# Point mutations in a minibinder against a Roseburia HPt domain-containing protein

The target was an HPt domain-containing protein from Roseburia.

Target sequence, possibly one domain of the protein: MNKEKLKAYGVDYENAVKRFAGNEALYERFLKKLTEDNHLAIGEQAMKEERYEDVLEAVHALKGVAGTLGMTELFQAASVVVASIRKNEISHLQEQMAKVHTEFEKACEAVS

Starting minibinder: SPEVERRARRYQREQRRLVRAMEALYARVDALEAAGREEDAARIRRLLRRIEPLNRRYVQAYNELMGL

Backbone model:
């Protein structure tokens, strides 16, 4: 896995690896699993069905994944969605979820 | 506050303990695969899939407690 590529994509490698006891191999195993993560797909389907509590649950889990892995832009985009739904402010949710989708795709590219 | 700090330290200790367990389990998986013991490795990988979400939950709980 290319550490310079990860950093160029904005992954906070140096801080995130500390949450894995400085074990780069373990951290990179978790990074590789991102491409198999289904939380965003679940949240997008829930949004189509206007099931906003399920959107919140899925994106909150994705926020946790991004935070653990040091995926700062994905973490921030997911945080906006979580905060919006918790305030019952859904008028911009489609745009906010589109941003999460973009950041998730970038994060998947970074780890590939 | 001292209470928030104590709770945050507890989450970090539990998260660190979980990371050490995952390190040991992955080392065991690698050894088993090298020895051709795929079924034994698969059992450990199933355990890892169950405990890995707990690591994420501890990190997230810490971050939310600290306002991160």
């Amino acid at each position: 896995m290319n550490k310079e590529k990860l950093k160029a994509y904005g992954v906070d490698y140096e801080n995130a690896v500390k949450r894995f006891a400085g074990n780069e191999a373990l951290y990179e195993r978790f990074l590789k699993k991102l491409t198999e993560d289904n939380h965003l797909a679940i949240g997008e389907q829930a949004m189509k069905e206007e099931r906003y509590e399920d959107v919140l649950e899925a994106v909150h889990a994705l926020k946790g994944v991004a935070g653990t892995l040091g995926m700062t832009e994905l973490f921030q985009a997911a945080s906006v969605v979580v905060a919006s739904i918790r305030k019952n402010e859904i008028s911009h949710l489609q745009e906010q979820m589109a941003k999460v989708h973009t950041e998730f795709e970038k994060a998947c590219e970074a780890v590939s | 506050s001292p209470e928030v700090e104590r709770r945050a330290r507890r989450y970090q200790r539990e998260q660190r303990r979980l990371v050490r367990a995952m390190e040991a389990l992955y080392a065991r998986v690698d050894a088993l695969e090298a020895a051709g013991r795929e079924e034994d490795a698969a059992r450990i990988r199933r355990l890892l899939r169950r405990i890995e979400p707990l690591n994420r939950r501890y990190v997230q709980a810490y971050n939310e407690l600290m306002g991160l």

All structures and binding outcomes here were computed rather than measured, so they may be mistaken.

## 1. Tyr26→His

Where Tyr26→His was made in helix 1 of the starting design, the initial template, predicted affinity fell sharply. The tyrosine had rested against target Leu26 and Arg29, whereas the histidine candidate had no reliable bound arrangement. A smaller, more polar ring probably covered the leucine and the arginine's hydrocarbon stem less well.

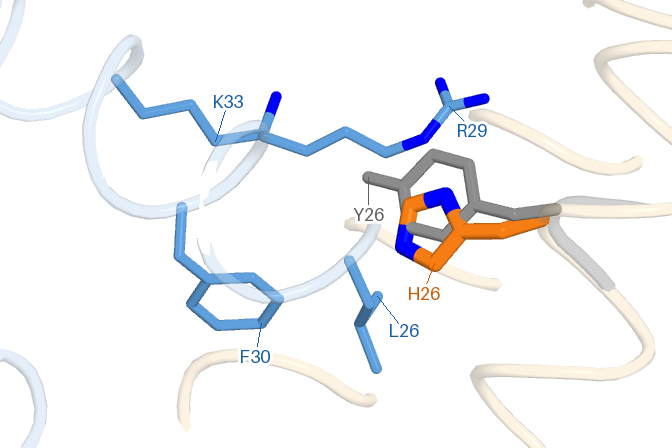
Tyr26→His laid onto the template's pose, with the old side chain in gray, the new one in orange and target Leu26, Arg29, Phe30 and Lys33 in blue. Each close-up shows one of several predicted models, with close polar atoms joined by dashes; only those that persist from model to model count as bonds in the text.

## 2. Glu52→Ser

When Glu52→Ser was modeled in helix 2, the complex was strongly destabilized. Glutamate had leaned on target Phe30, a reminder that charged side chains also offer carbon atoms for packing. Serine may have been too short to reach, though the candidate's placement was too uncertain to confirm this.

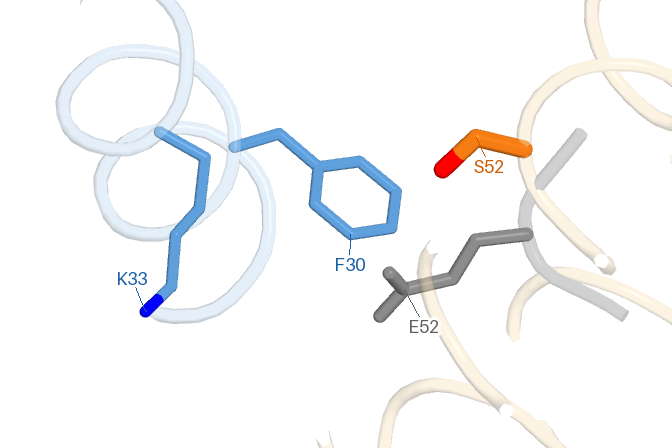
Glu52→Ser with target Phe30 and Lys33.

## 3. Glu64→Gln

In simulations, the Glu64→Gln candidate was predicted to bind far less favorably than the template. Glu64, near the end of helix 2, had hydrogen-bonded to target His60, and no convincing complex emerged without it. Glutamine is about the same size and can also form hydrogen bonds, which suggested that the negative charge mattered.

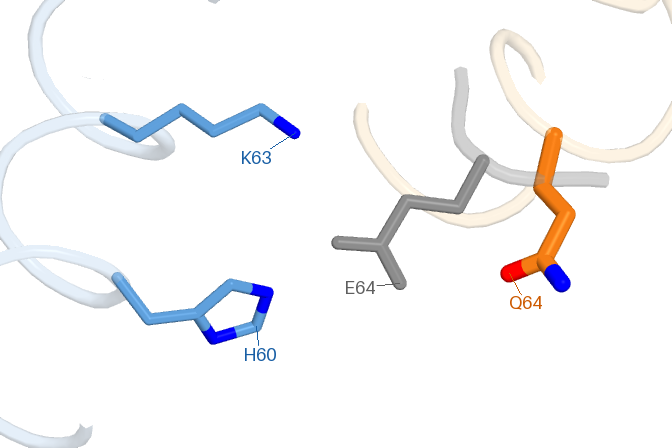
Glu64→Gln with target His60 and Lys63.

## 4. Gln15→Asp

If Gln15→Asp was introduced, the prediction was that binding would weaken greatly. From helix 1, glutamine had made a hydrogen bond to the backbone of target Arg19. Aspartate is shorter and lacks the amide's hydrogen bond donor, which may explain why this candidate could not be placed reliably.

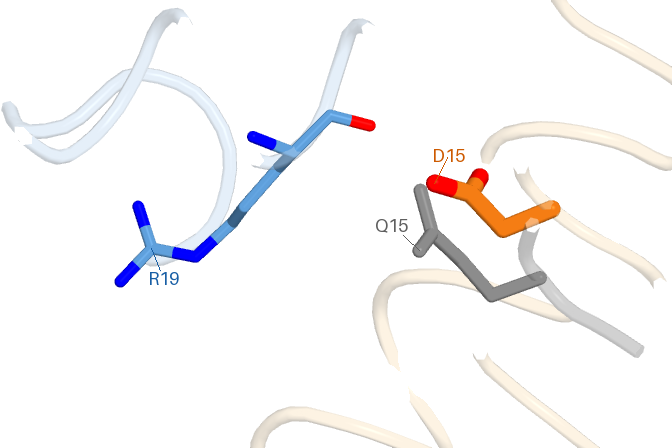
Gln15→Asp with target Arg19.

## 5. Val19→Phe

Per the model, binding after Val19→Phe moved steeply downward from the template. Valine in helix 1 had sat against target Phe20, and the mutant had no well-defined binding mode. Two aromatic rings can pair favorably, but they need room, and this spot may only have accommodated a compact side chain.

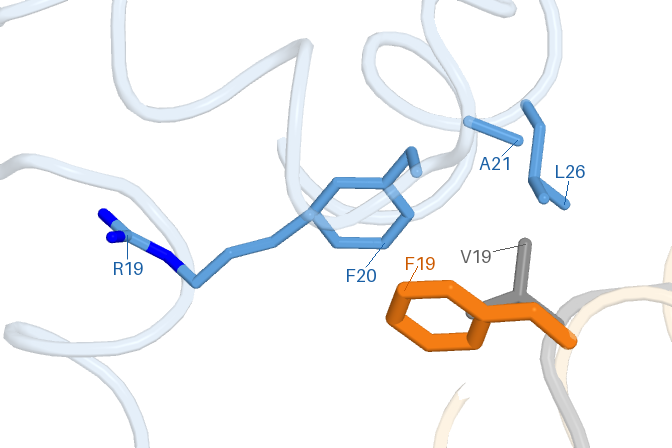
Val19→Phe overlaid on the template's pose, with target Arg19, Phe20, Ala21 and Leu26.

## 6. Asn55→Ser

With Asn55→Ser in helix 2, the binder's predicted affinity climbed. Asparagine had only grazed target Phe20, Phe30 and Thr68, and serine made no lasting contact, so no new interaction explained the gain. Possibly it helped to withdraw a polar amide from a largely nonpolar patch. This candidate became the template.

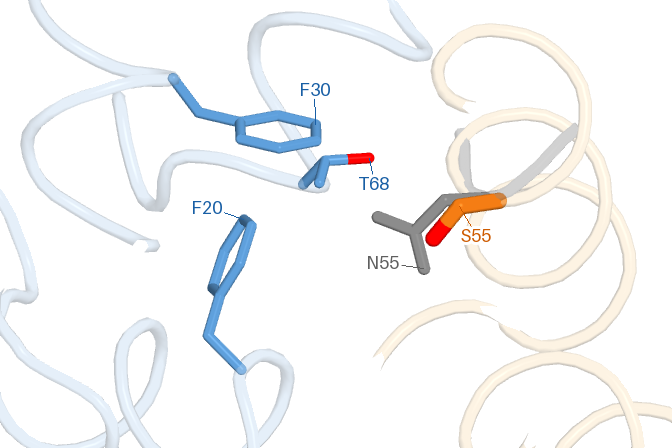
Asn55→Ser with target Phe20, Phe30 and Thr68.

## 7. Tyr58→Phe

Modeling Tyr58→Phe on the Ser55 template left the complex much less stable. Tyr58 in helix 2 had no persistent contact with the target, yet removing its hydroxyl left the binder without a dependable position. The contacts did not explain this result.

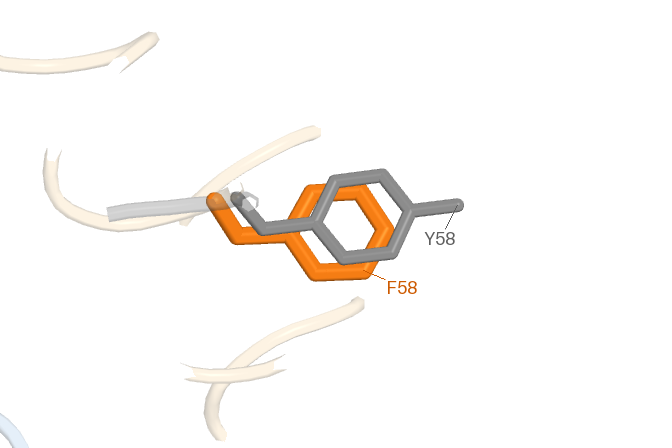
Tyr58→Phe, with no target residue near enough to draw.

## 8. Glu52→Tyr

The Glu52→Tyr candidate was computed to bind much less favorably than the template. In this template, glutamate lay against both Phe30 and Lys33 of the target. Tyrosine added bulk and removed a negative charge near the lysine. Either could have hurt, but there was no trustworthy complex to inspect.

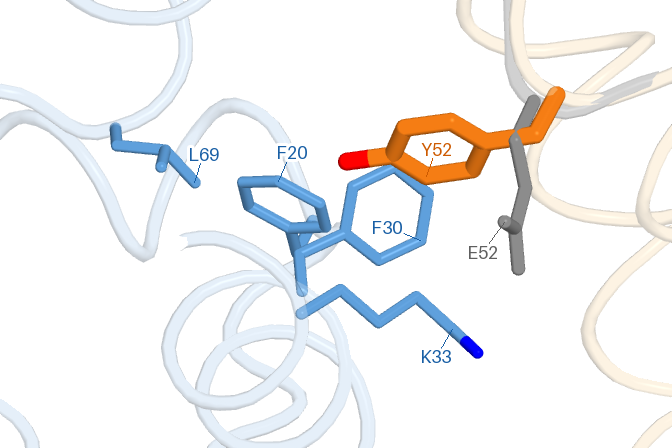
Glu52→Tyr laid onto the template's pose, with target Phe20, Phe30, Lys33 and Leu69.

## 9. Glu52→Leu

If Glu52→Leu was introduced instead, binding was expected to weaken severely. Leucine might seem a natural partner for target Phe30, but glutamate's contacts with that ring and target Lys33 gave way to an unresolved interface. Alongside the serine and tyrosine results, this pointed to a need for both a carbon stem and an acidic tip.

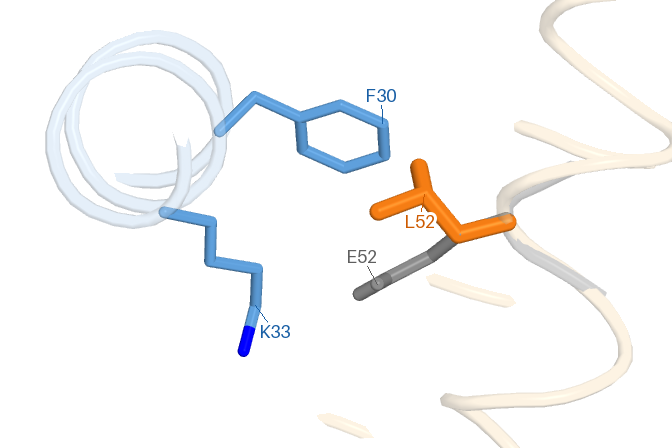
Glu52→Leu overlaid on the template's pose, with target Phe30 and Lys33.

## 10. Gln60→Arg

According to the model, Gln60→Arg sent binding far below that of the template. Gln60 in helix 2 had hydrogen-bonded to the backbone and side chain of target His60 while nestling against that residue and target Gly64. The arginine candidate found no clear fit, perhaps because a long, positive side chain was unwelcome near target His60 and Lys63.

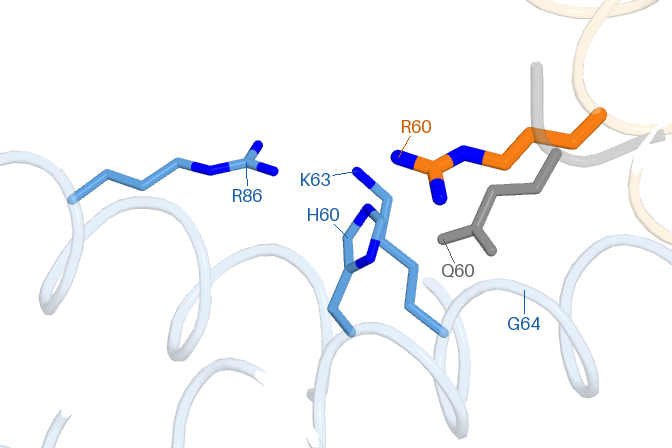
Gln60→Arg with target His60, Lys63, Gly64 and Arg86.

## 11. Glu64→Arg

Where Glu64→Arg was made, computed affinity dropped heavily. Glutamate had both touched and hydrogen-bonded to target His60, and reversing its charge left the binder's placement uncertain. Since neutral glutamine had also fared badly, an acid appeared to suit this position.

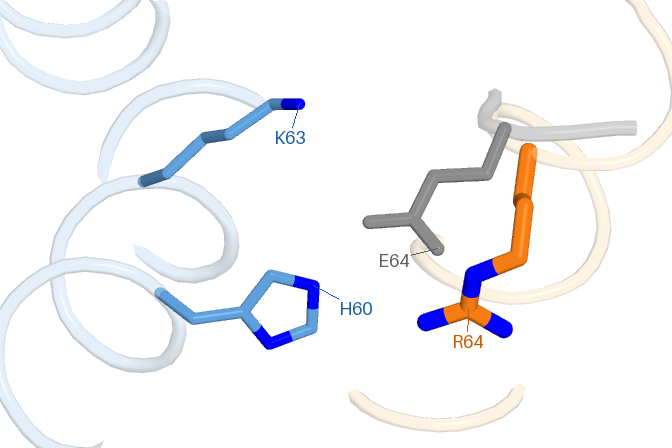
Glu64→Arg with target His60 and Lys63.

## 12. Val19→Phe

When Val19→Phe was modeled again, now with Ser55 present, the complex was greatly destabilized. Valine's contact with target Phe20 was once more replaced by no credible arrangement. The smaller residue at binder position 55 had apparently done nothing to make the ring acceptable.

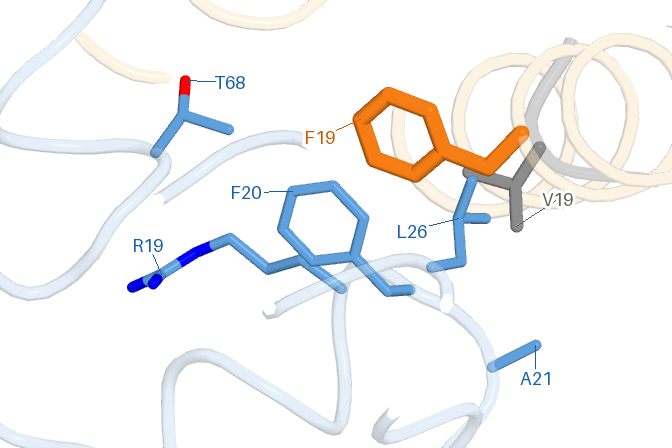
Val19→Phe with target Arg19, Phe20, Ala21, Leu26 and Thr68.

## 13. Gln60→Thr

In simulations of the complex, the Gln60→Thr candidate was predicted to bind more favorably than the template. Threonine gave up glutamine's hydrogen bonds to target His60 and only brushed target His60 and Gly64. Binder Glu52 also stopped packing against target Lys33.

These losses did not account for the improvement. One possibility is that a short side chain let the helices sit together more comfortably, with less cost in immobilizing a flexible amide and stripping it of water. Thr60 joined Ser55 in the template.

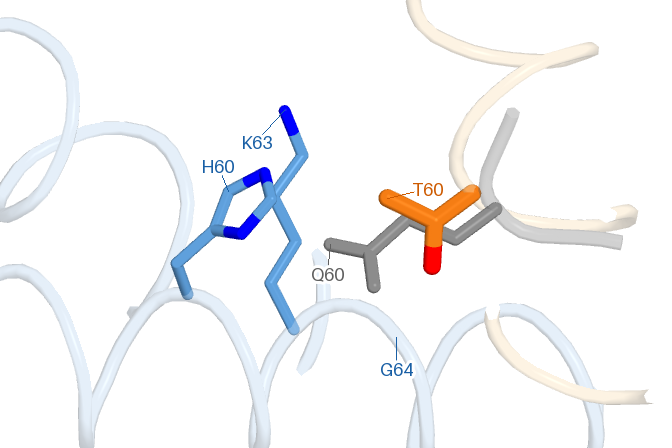
Gln60→Thr with target His60, Lys63 and Gly64.

## 14. Tyr26→Trp

Introducing Tyr26→Trp was predicted to make binding far weaker. By now, Tyr26 was hydrogen-bonding to target Lys33 as well as lying across target Leu26 and Arg29. Tryptophan is bulkier and has no hydroxyl, and either difference might explain why its candidate did not settle convincingly on the target.

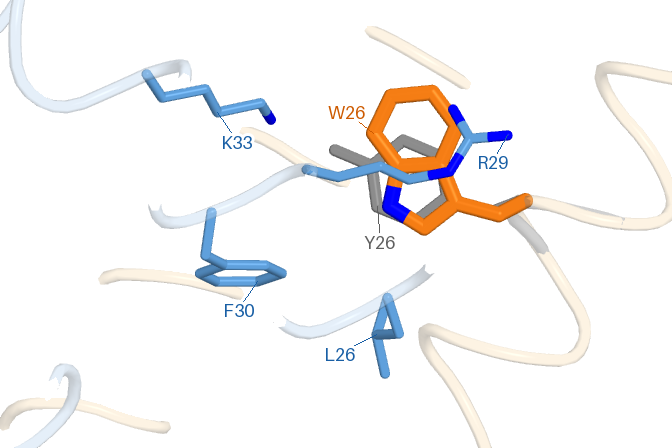
Tyr26→Trp laid onto the template's pose, with target Leu26, Arg29, Phe30 and Lys33.

## 15. Tyr26→Phe

Per the model, binding after Tyr26→Phe moved sharply downward. Phenylalanine retained the ring that had met target Leu26 and Arg29 but lacked the hydroxyl that had bonded to target Lys33, and no reliable complex resulted. This was the cleanest hint that the hydroxyl mattered along with the ring.

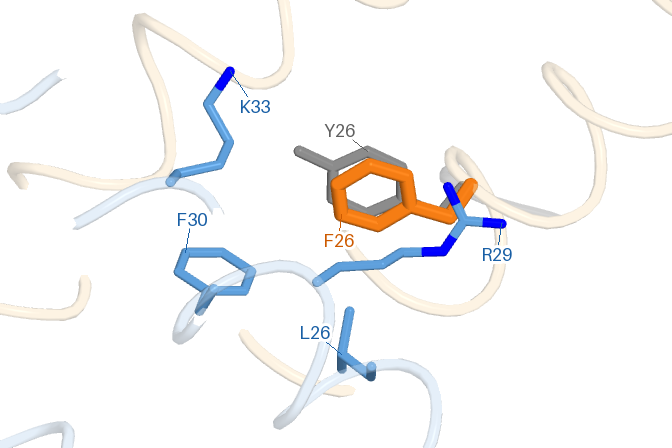
Tyr26→Phe with target Leu26, Arg29, Phe30 and Lys33.

## 16. Asp30→Glu

Where Asp30→Glu was made in helix 1, predicted affinity plunged. Aspartate had formed a salt bridge with target Arg29. Glutamate kept the charge, yet the bound geometry became doubtful, so its extra methylene may have misplaced the carboxylate or made it too mobile.

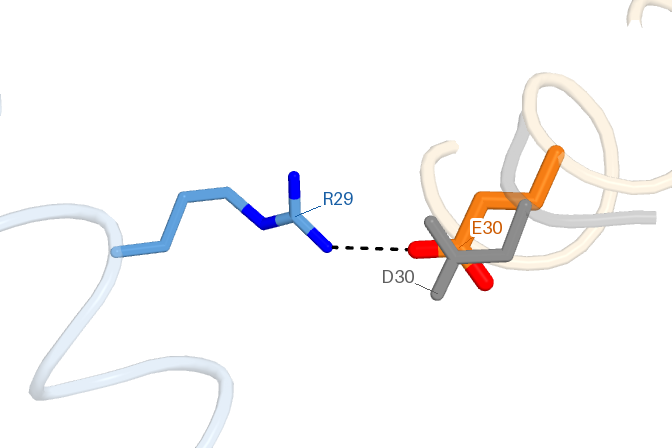
Asp30→Glu with target Arg29.

## 17. Asn63→Val

When Asn63→Val was modeled in helix 2, the complex lost a great deal of stability. Asparagine had made only glancing contact with target Gly67 and Phe75, and the valine candidate could not be positioned with any certainty. Such light contacts did not explain so large a loss, although valine's branched shape may have fitted poorly.

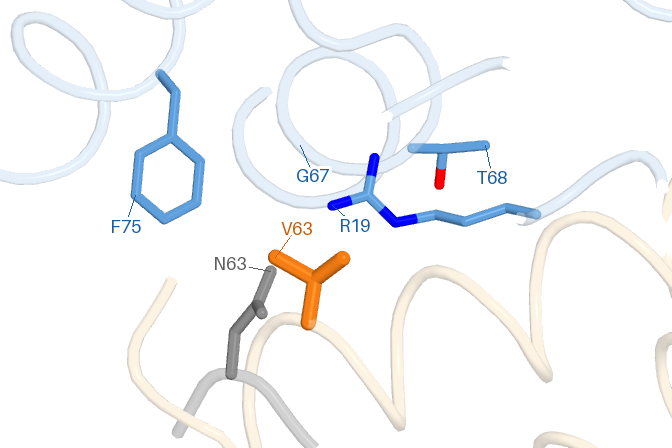
Asn63→Val with target Arg19, Gly67, Thr68 and Phe75.

## 18. Ser55→Phe

In simulations, the Ser55→Phe candidate was predicted to bind far more favorably than the template. Serine had made no sustained contact, whereas phenylalanine pressed against target Phe20, Phe30 and Thr68, the patch that the original asparagine had skimmed. Elsewhere, binder Met22 gained contact with target Leu26, and binder Gln15 lost its hydrogen bond to the backbone of target Arg19.

Burying a ring against this aromatic patch probably drove the gain. That reading fitted all three residues tried: asparagine brought a poorly matched polar group, serine withdrew it, and phenylalanine supplied a matching surface. Phe55 was carried forward with Thr60.

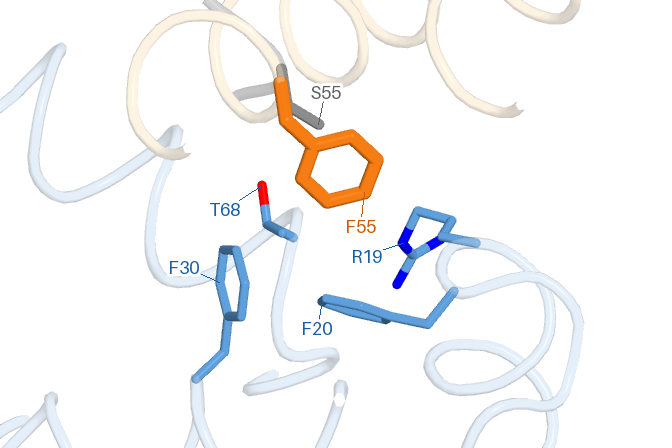
Ser55→Phe with target Arg19, Phe20, Phe30 and Thr68.

## 19. Glu52→Tyr

If Glu52→Tyr was introduced alongside Phe55 and Thr60, binding was predicted to weaken. Glutamate had contacted target Phe30 and formed a salt bridge with target Lys33. Tyrosine reached target Phe20 and Phe30 but gave up that bridge.

Its neighbors changed partners too. Binder Tyr26 gained contact with target Phe30 but lost its hydrogen bond to target Lys33, while binder Phe55 traded target Phe30 for target Arg19. The added ring seemed to compete with Phe55 while costing the lysine its polar partners. The template kept Glu52.

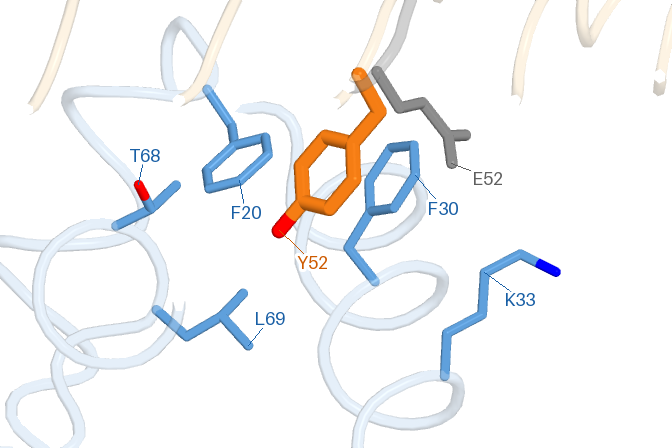
Glu52→Tyr with target Phe20, Phe30, Lys33, Thr68 and Leu69.

## The best design and what the predictions favored

The best design carried Asn55→Phe, reached by way of serine, and Gln60→Thr. Its predicted binding was far better than that of the starting minibinder.

Its sequence: SPEVERRARRYQREQRRLVRAMEALYARVDALEAAGREEDAARIRRLLRRIEPLFRRYVTAYNELMGL

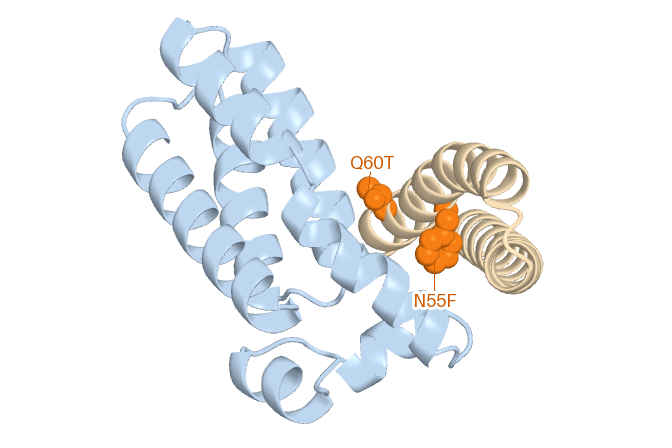
The whole final complex, with the target in pale blue, the binder in pale orange and the mutated side chains, Phe55 and Thr60, as orange spheres.

The predictions favored a nonpolar center, with phenylalanine at binder position 55 covering target Phe20, Phe30 and Thr68, and a compact valine at position 19 against target Phe20. Around it, they favored closely matched polar partners: binder Tyr26 with its ring on target Leu26 and Arg29 and its hydroxyl at target Lys33, binder Asp30 opposite target Arg29, binder Glu52 reaching target Phe30 and Lys33, and binder Glu64 paired with target His60. At binder position 60, small threonine was preferred to glutamine, despite the hydrogen bonds it gave up.

Binder Met22, Arg56 and Val59 added packing, and binder Glu23 hydrogen-bonded to target Asn23. None was mutated, so their preferences remained untested, as did the effect of binder Arg45 lying near the similarly charged target Arg29.

The predictions argued against a bulky ring at binder position 19, aspartate at 15, arginine at 60, valine at 63, and giving up the acids at 52 or 64. They also disfavored several swaps that look conservative: other aromatics at 26, glutamate at 30 and phenylalanine at 58.